# Mutations in a minibinder against a TetR family regulator

The target was a TetR family transcriptional regulator from Actinomycetes.

Target sequence: MPRPRKFLESDVVSSASEVFAVHGLAAATLDDLVRATGLGKQSLYNAFGGKRELFFRALSEDREEATRAVSEALGHDDASPLERIRGHLLTMAIEFSSSDRRVSLTTRALVESTGEEDPLSTATKTGIEQLAGVYAQCLEHARENREIPEDANVQSLAVYFVAVTRGMELLGRAGVGRGVLTAVALDALRVLHGRRMDETTPPGDAGQPGLRGPKQT

Starting binder sequence: SREVFERIISVGRQIVEVAERGSGPEEKAERDRLTKEFNRLAAFYLENFAPEDTEEQAEAILQAIRDRRAH

The two are predicted to dock like this:
């Protein structure tokens, strides 16, 4: 009875992703994978080439799903680009403070990356670049709409939001509550608004605080 | 408070109602204004009043966001 290998493989990869998100590559055992996927060891080798290869397949698919989810959140035309980013970050604050939320394999892999040039570090860098690309696209539209300064460094800001959202995930799993994660999200958004005030906005021009100099210690 | 939460849900419903009326410039401007208000209220609620909230209120806010994404 023929079954499409691609259809079966996506179910197997999804189950394996859950095992790897909990244990990491090194600590996940073939027995764990057999239990989670329902495939014997030989079937896993025949389909994927081994535990390590299955891990990278699972990481690639988790990364693609994470990127797609952000792209969908930021791609709706229900609001201006800046408000789409705001809504997205509020969604993250709620989701990452849920009591039943698992750590994603994408974020687990980021934590486990330790070197340059090895396959895990390369895959992690690719994932960061993919996520940053989605944020950059929305930030570029925000700049075109004049919601952030014309001279904003969209590439740097995009990586900043990757850092903020991955950090929010880790903090949430460590038990940091929804109120604090929301505050983190709001502070990240203030970086976008405050950048207009750089060198073209005089700091404290009316007060001249330098004349009194704050006394310290 | 419950009052701020109920206002969030009400604004979310208004966004969906505007989207169902059409997608012309007036509807897009109204949706943008309402989304700003929704996000402002949700941020205030989640930061200040939700430390003891149940998962029900947070899930309702997520559902309101999902509902407008369907349009």

All structures and binding outcomes described here were predicted by computation, and none was measured in an assay.

## R to M at position 31 and R to E at position 69

The starting binder served as the first template, the design on which mutations were made. Its R31 grazed target D77 and D78, while its R69 rested against target A73 and H76. Replacing them with M and E was predicted to destabilize the complex greatly, and no reliable binding pose emerged. Removing positive charge near an acidic target loop may have hurt, although the two effects could not be separated.

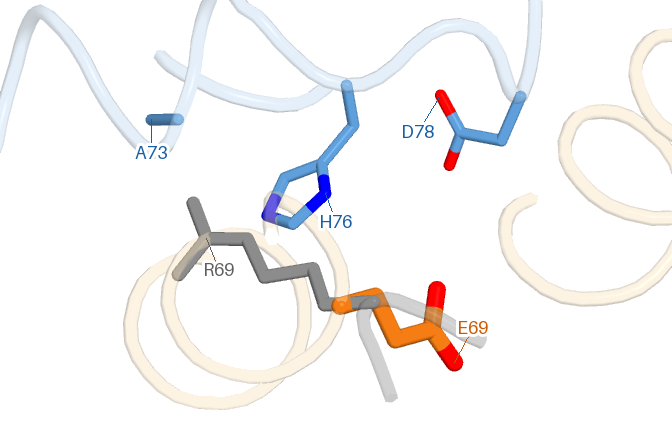
R to E at position 69, overlaid on the template pose near target A73, H76 and D78, with the old side chain gray, the new one orange and target residues blue. Here and below, any dashes link polar atoms that lie close in one sampled model; the text counts only contacts that most of the models share.

## D to K at position 32

Binder D32 made hydrogen bonds to target S80, including its backbone. Reversing the charge with K was predicted to destabilize the complex severely. The mutant could not be placed with confidence, which suggested that this particular template relied on those bonds.

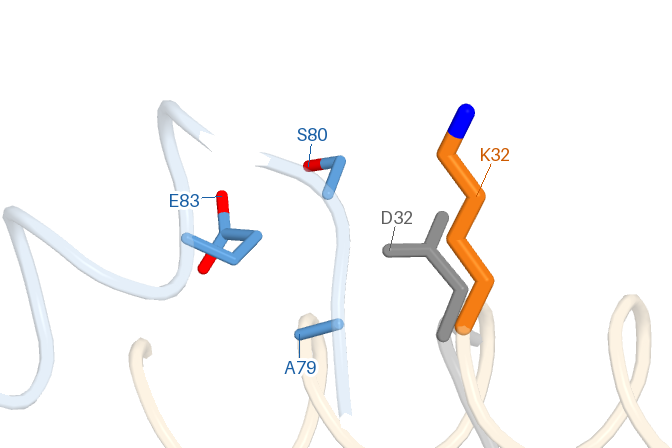
D to K at position 32, overlaid on the template pose beside target A79, S80 and E83.

## E to N at position 55 and I to Q at position 61

Amides replaced binder E55, which brushed target S98 and S99, and binder I61, which lay against target I94. A large destabilization was predicted, with no dependable pose. A polar Q probably suited the hydrophobic target I94 poorly, but either mutation could have contributed.

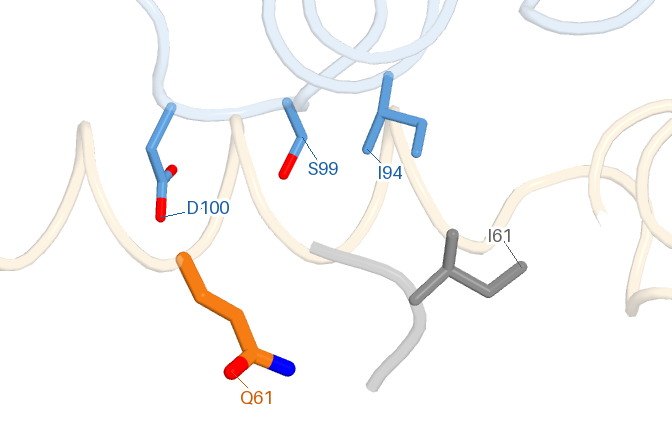
I to Q at position 61, overlaid on the template pose with target I94, S99 and D100.

## D to I at position 53

D53, in a binder loop, had no persistent contact with the target. Changing it to I was predicted to stabilize the complex, and this mutant became the template.

I53 only grazed target R178. Elsewhere, binder A50 settled against that arginine and binder D32 against target A79, while binder E47 lost its packing with target T182 and A183. The benefit may therefore have come from small adjustments across the interface more than from the new side chain's own contact.

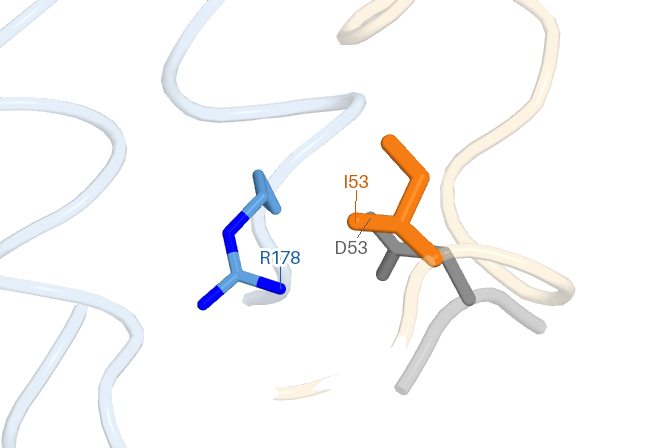
D to I at position 53, with target R178.

## L to F at position 46

L46, in the binder's second helix, nestled against target I94, R178 and T182. An F here was predicted to destabilize the complex strongly.

The ring kept all three partners, and binder E55 gained contacts with target S98 and S99. However, binder K28 lost its salt bridge to target D77, binder D32 its bond to the target S80 backbone, and binder T35 its packing with target A79. The larger side chain may have levered the far end of the helix away.

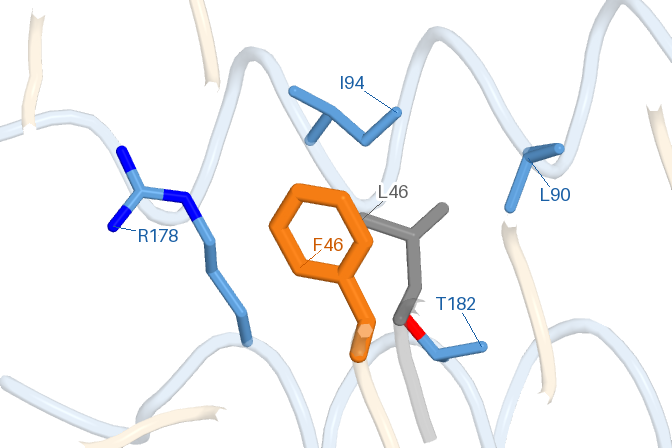
L to F at position 46, among target L90, I94, R178 and T182.

## T to I at position 35

Binder T35, which leaned on target A79, was changed to I. The complex was predicted to be far less stable. The binder shifted, leaving I35 in only marginal contact with target D78 and A79, and binder K28, N39 and A43 lost contacts with target D77, R86 and L186, respectively. A small, hydroxyl-bearing side chain probably fitted this polar loop better than a bulkier hydrocarbon.

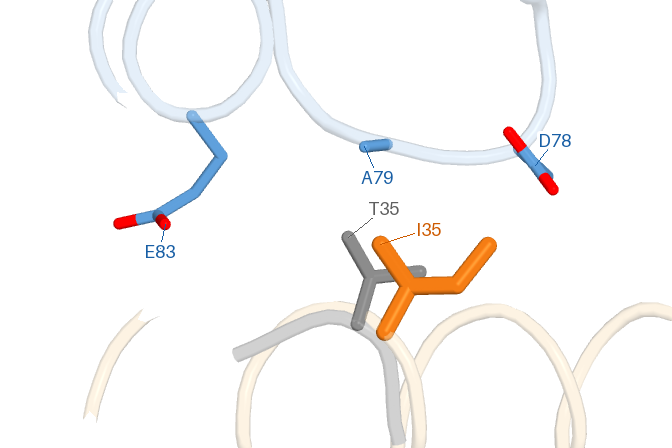
T to I at position 35, near target D78, A79 and E83.

## A to N at position 50

Binder A50 sat against target R178 near the end of the second helix. Substituting N was predicted to destabilize the complex markedly, and no convincing pose was found. Space that accommodated a methyl group may have been too tight for an amide.

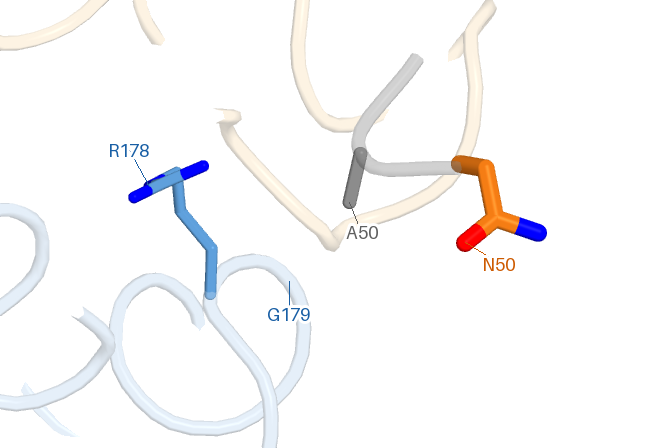
A to N at position 50, overlaid on the template pose beside target R178 and G179.

## A to F at position 58

A58, in the binder's third helix, made light contact with target I94 and R178. With F in its place, the prediction was a much less stable complex of uncertain geometry. Light contact need not mean spare room, and the ring probably crowded its neighbors.

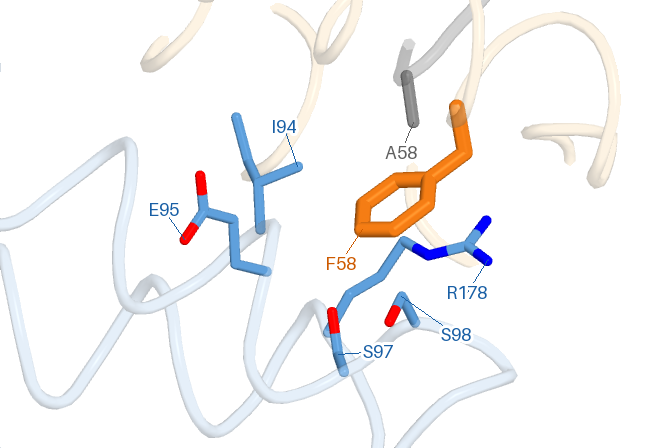
A to F at position 58, with target I94, E95, S97, S98 and R178.

## R to D at position 40

Binder R40 had no lasting partner on the target. Its replacement by D was predicted to stabilize the complex, and the mutation joined I53 in the template.

D40 formed a salt bridge with target R86, although binder D32 lost its packing with target A79 and its bond to the target S80 backbone. Exchanging a like charge for an opposite one near the target arginine apparently outweighed those losses.

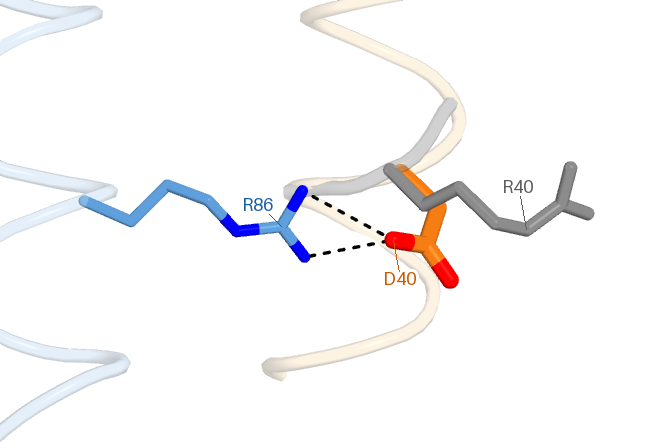
R to D at position 40, with target R86.

## A to G at position 42 and L to N at position 62

Binder A42 skimmed target L90, and binder L62 pressed against target T91, I94 and E95. Together, G42 and N62 were predicted to destabilize the complex greatly, leaving no trustworthy pose. Glycine tends to weaken helices, and asparagine offers little nonpolar surface, so either could have been responsible.

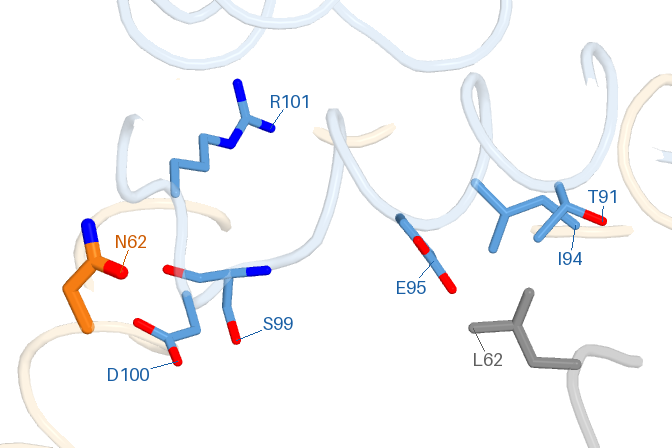
L to N at position 62, overlaid on the template pose near target T91, I94 and E95.

## A to Q at position 58

This mutant put Q in place of binder A58, at the fringe of target I94 and R178. Severe destabilization was predicted, and the binder's position was unresolved. Since a flexible polar residue fared as badly as an aromatic one, size seemed the likelier problem.

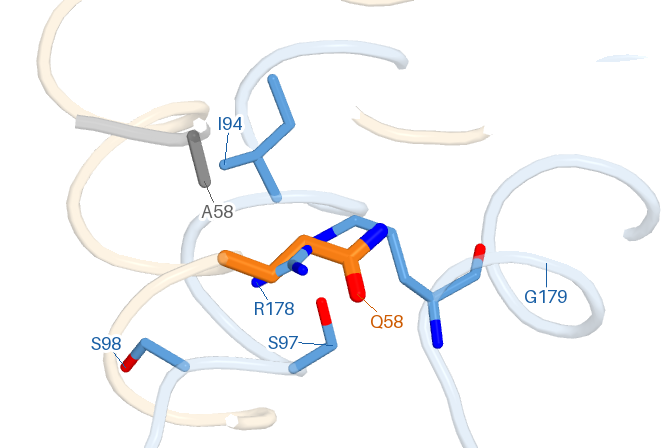
A to Q at position 58, overlaid on the template pose near target I94, S97, S98 and R178.

## D to E at position 32 and L to H at position 46

Binder D32 now only brushed target D78, A79 and S80, whereas binder L46 remained seated on target I94, R178 and T182. Introducing E and H was predicted to destabilize the complex sharply. No reliable pose resulted. A poorly fitting ring at position 46 would agree with the F mutant, but an effect of E32 could not be excluded.

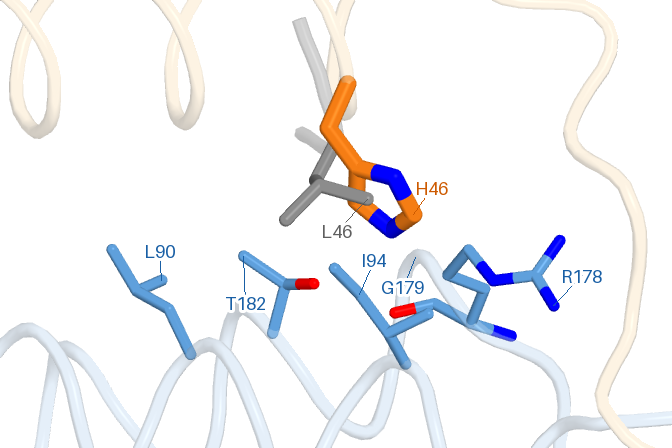
L to H at position 46, overlaid on the template pose among target L90, I94, R178 and T182.

## L to D at position 62

Binder L62, lying across target T91, I94 and E95, was changed to D. The mutation was predicted to destabilize the complex heavily and gave no credible pose. A carboxylate here would probably both sacrifice hydrophobic contact with target I94 and repel target E95.

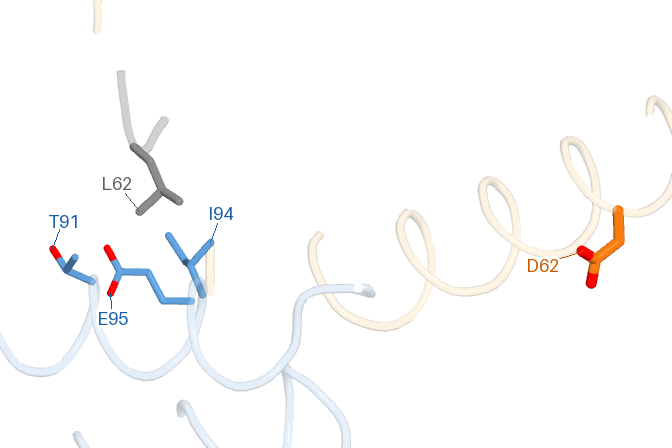
L to D at position 62, overlaid on the template pose with target T91, I94 and E95.

## R to V at position 69

Binder R69 lay along target A73 and H76, with a backbone hydrogen bond to the latter. For the V mutant, a large loss of complex stability was predicted, and no pose could be assigned confidently. Short, branched valine probably lacked the reach of arginine, and it is also less favorable in a helix.

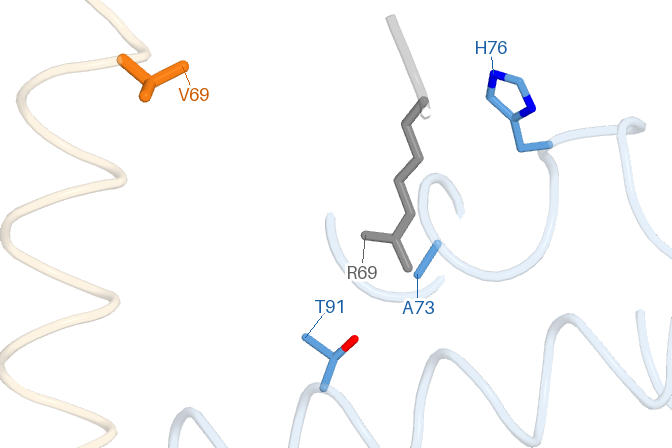
R to V at position 69, overlaid on the template pose near target A73, H76 and T91.

## A to L at position 58 and L to N at position 62

L replaced binder A58, which just reached target I94 and R178, and N replaced binder L62, which covered target T91, I94 and E95. The pair was predicted to destabilize the complex strongly, with no clear binding arrangement. Neither mutation was tested alone, but the result fitted the apparent need for a small residue at 58 and a hydrophobic one at 62.

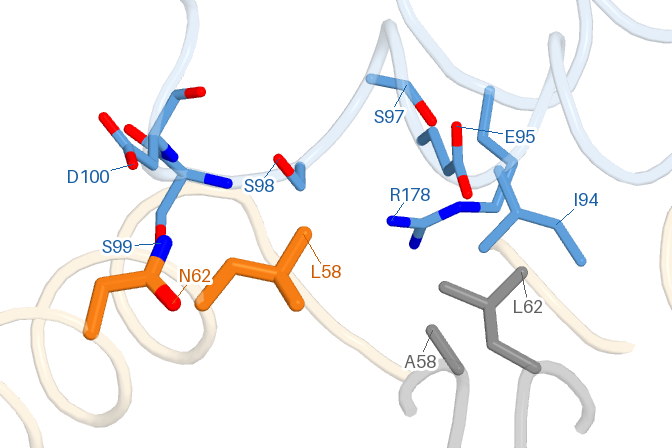
A to L at position 58 and L to N at position 62, overlaid on the template pose near target I94, E95, S98 and R178.

## N to L at position 39

Binder N39 hydrogen-bonded to target E83, including its backbone, and touched target L90. Exchanging it for the similarly sized L was predicted to destabilize the complex greatly. The pose became uncertain, probably because a leucine side chain cannot supply those hydrogen bonds.

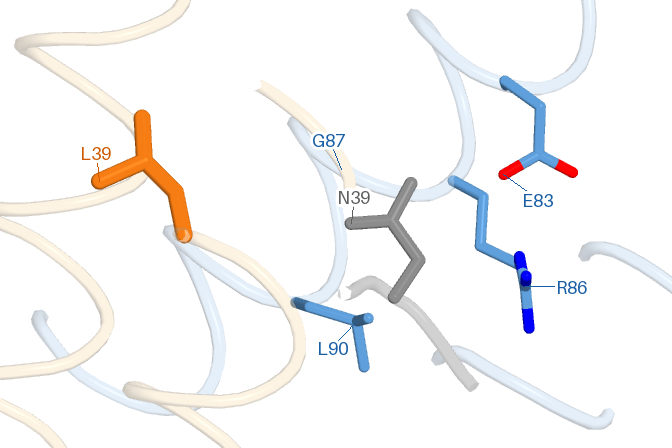
N to L at position 39, overlaid on the template pose with target E83, R86, G87 and L90.

## T to I at position 35 and E to L at position 47

Binder T35 rested on target A79, and binder E47 lightly touched target T182 and L186. Making them I and L was predicted to leave the complex much less stable. The binder moved, so that I35 met target V180 and V184, L47 had no consistent partner, and binder A50 left target R178. The pose had also shifted with I35 alone, suggesting that T35 helped to position the helix.

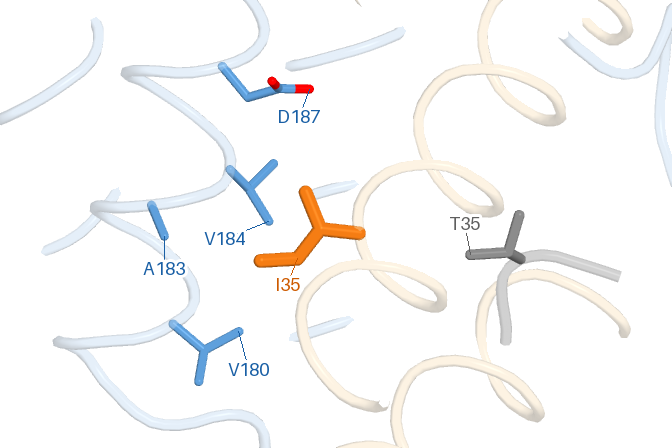
T to I at position 35, with the template overlaid on the new pose near target V180, A183, V184 and D187.

## D to K at position 32 and A to L at position 42

Binder D32 made glancing contact with target D78, A79 and S80, as binder A42 did with target L90. Changing them to K and L was predicted to stabilize the complex, and both mutations were kept.

K32 packed against target D78 and L42 against target I94. Binder T35, N39 and I65 gained packing with target D78, E83 and T91, respectively. Meanwhile, binder N39 lost its bond to the target E83 backbone, and binder A43 and L62 lost packing with target L186 and T91.

K32 alone had been very unfavorable in the starting binder. Extra hydrophobic contact from L42 may have compensated, or D32 may have become dispensable once its hydrogen bonds were gone. Because the template had changed and L42 was never tested alone, neither mutation could take sole credit.

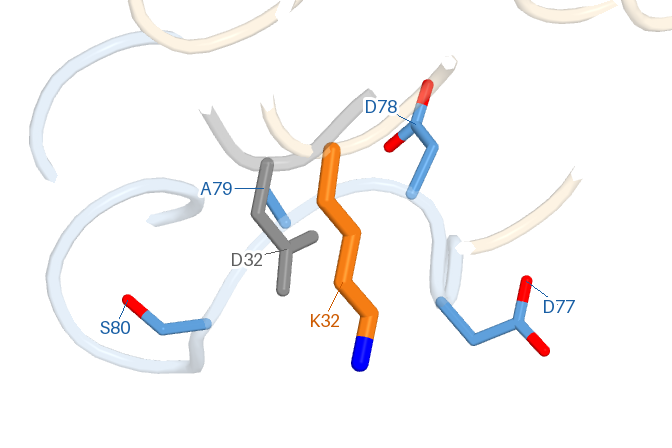
D to K at position 32, beside target D77, D78, A79 and S80.

## The design with K32, D40, L42 and I53

This last mutant was the best overall, and its four mutations together were predicted to stabilize the complex greatly relative to the start.

Final binder sequence: SREVFERIISVGRQIVEVAERGSGPEEKAERKRLTKEFNDLLAFYLENFAPEITEEQAEAILQAIRDRRAH

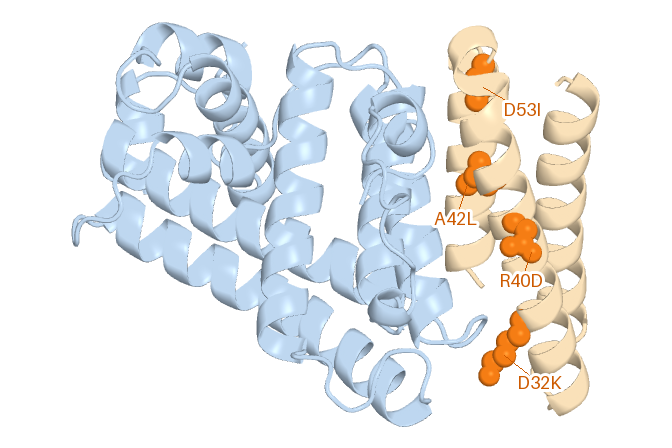
The final complex, with the target pale blue, the binder pale orange and the side chains that differ from the start as orange spheres.

## What the predictions favored against this target

The confidently modelled final interface centered on target L90 and I94, covered by binder L42, A43, L46, I61 and L62. The predictions favored aliphatic side chains here, with leucine preferred to a ring at 46, and small alanines at binder positions 50 and 58 near target R178.

Around this patch, they favored matched polar groups. Binder T35 hydrogen-bonded to the target D78 backbone and binder N39 to target E83, while an acid at 40 paired with target R86. Basic binder residues lined the target's acidic loop: K28 and R68 formed salt bridges with target D77 and D78, and the long binder R69 reached target A73 and H76. K at 32 was favored only in the company of D40, L42 and I53.

The changes to avoid, according to these predictions, were added bulk at binder positions 46, 50 and 58, polar or acidic residues at 62 and probably 61, hydrophobic replacements at 35 and 39, and loss of the arginine at 69.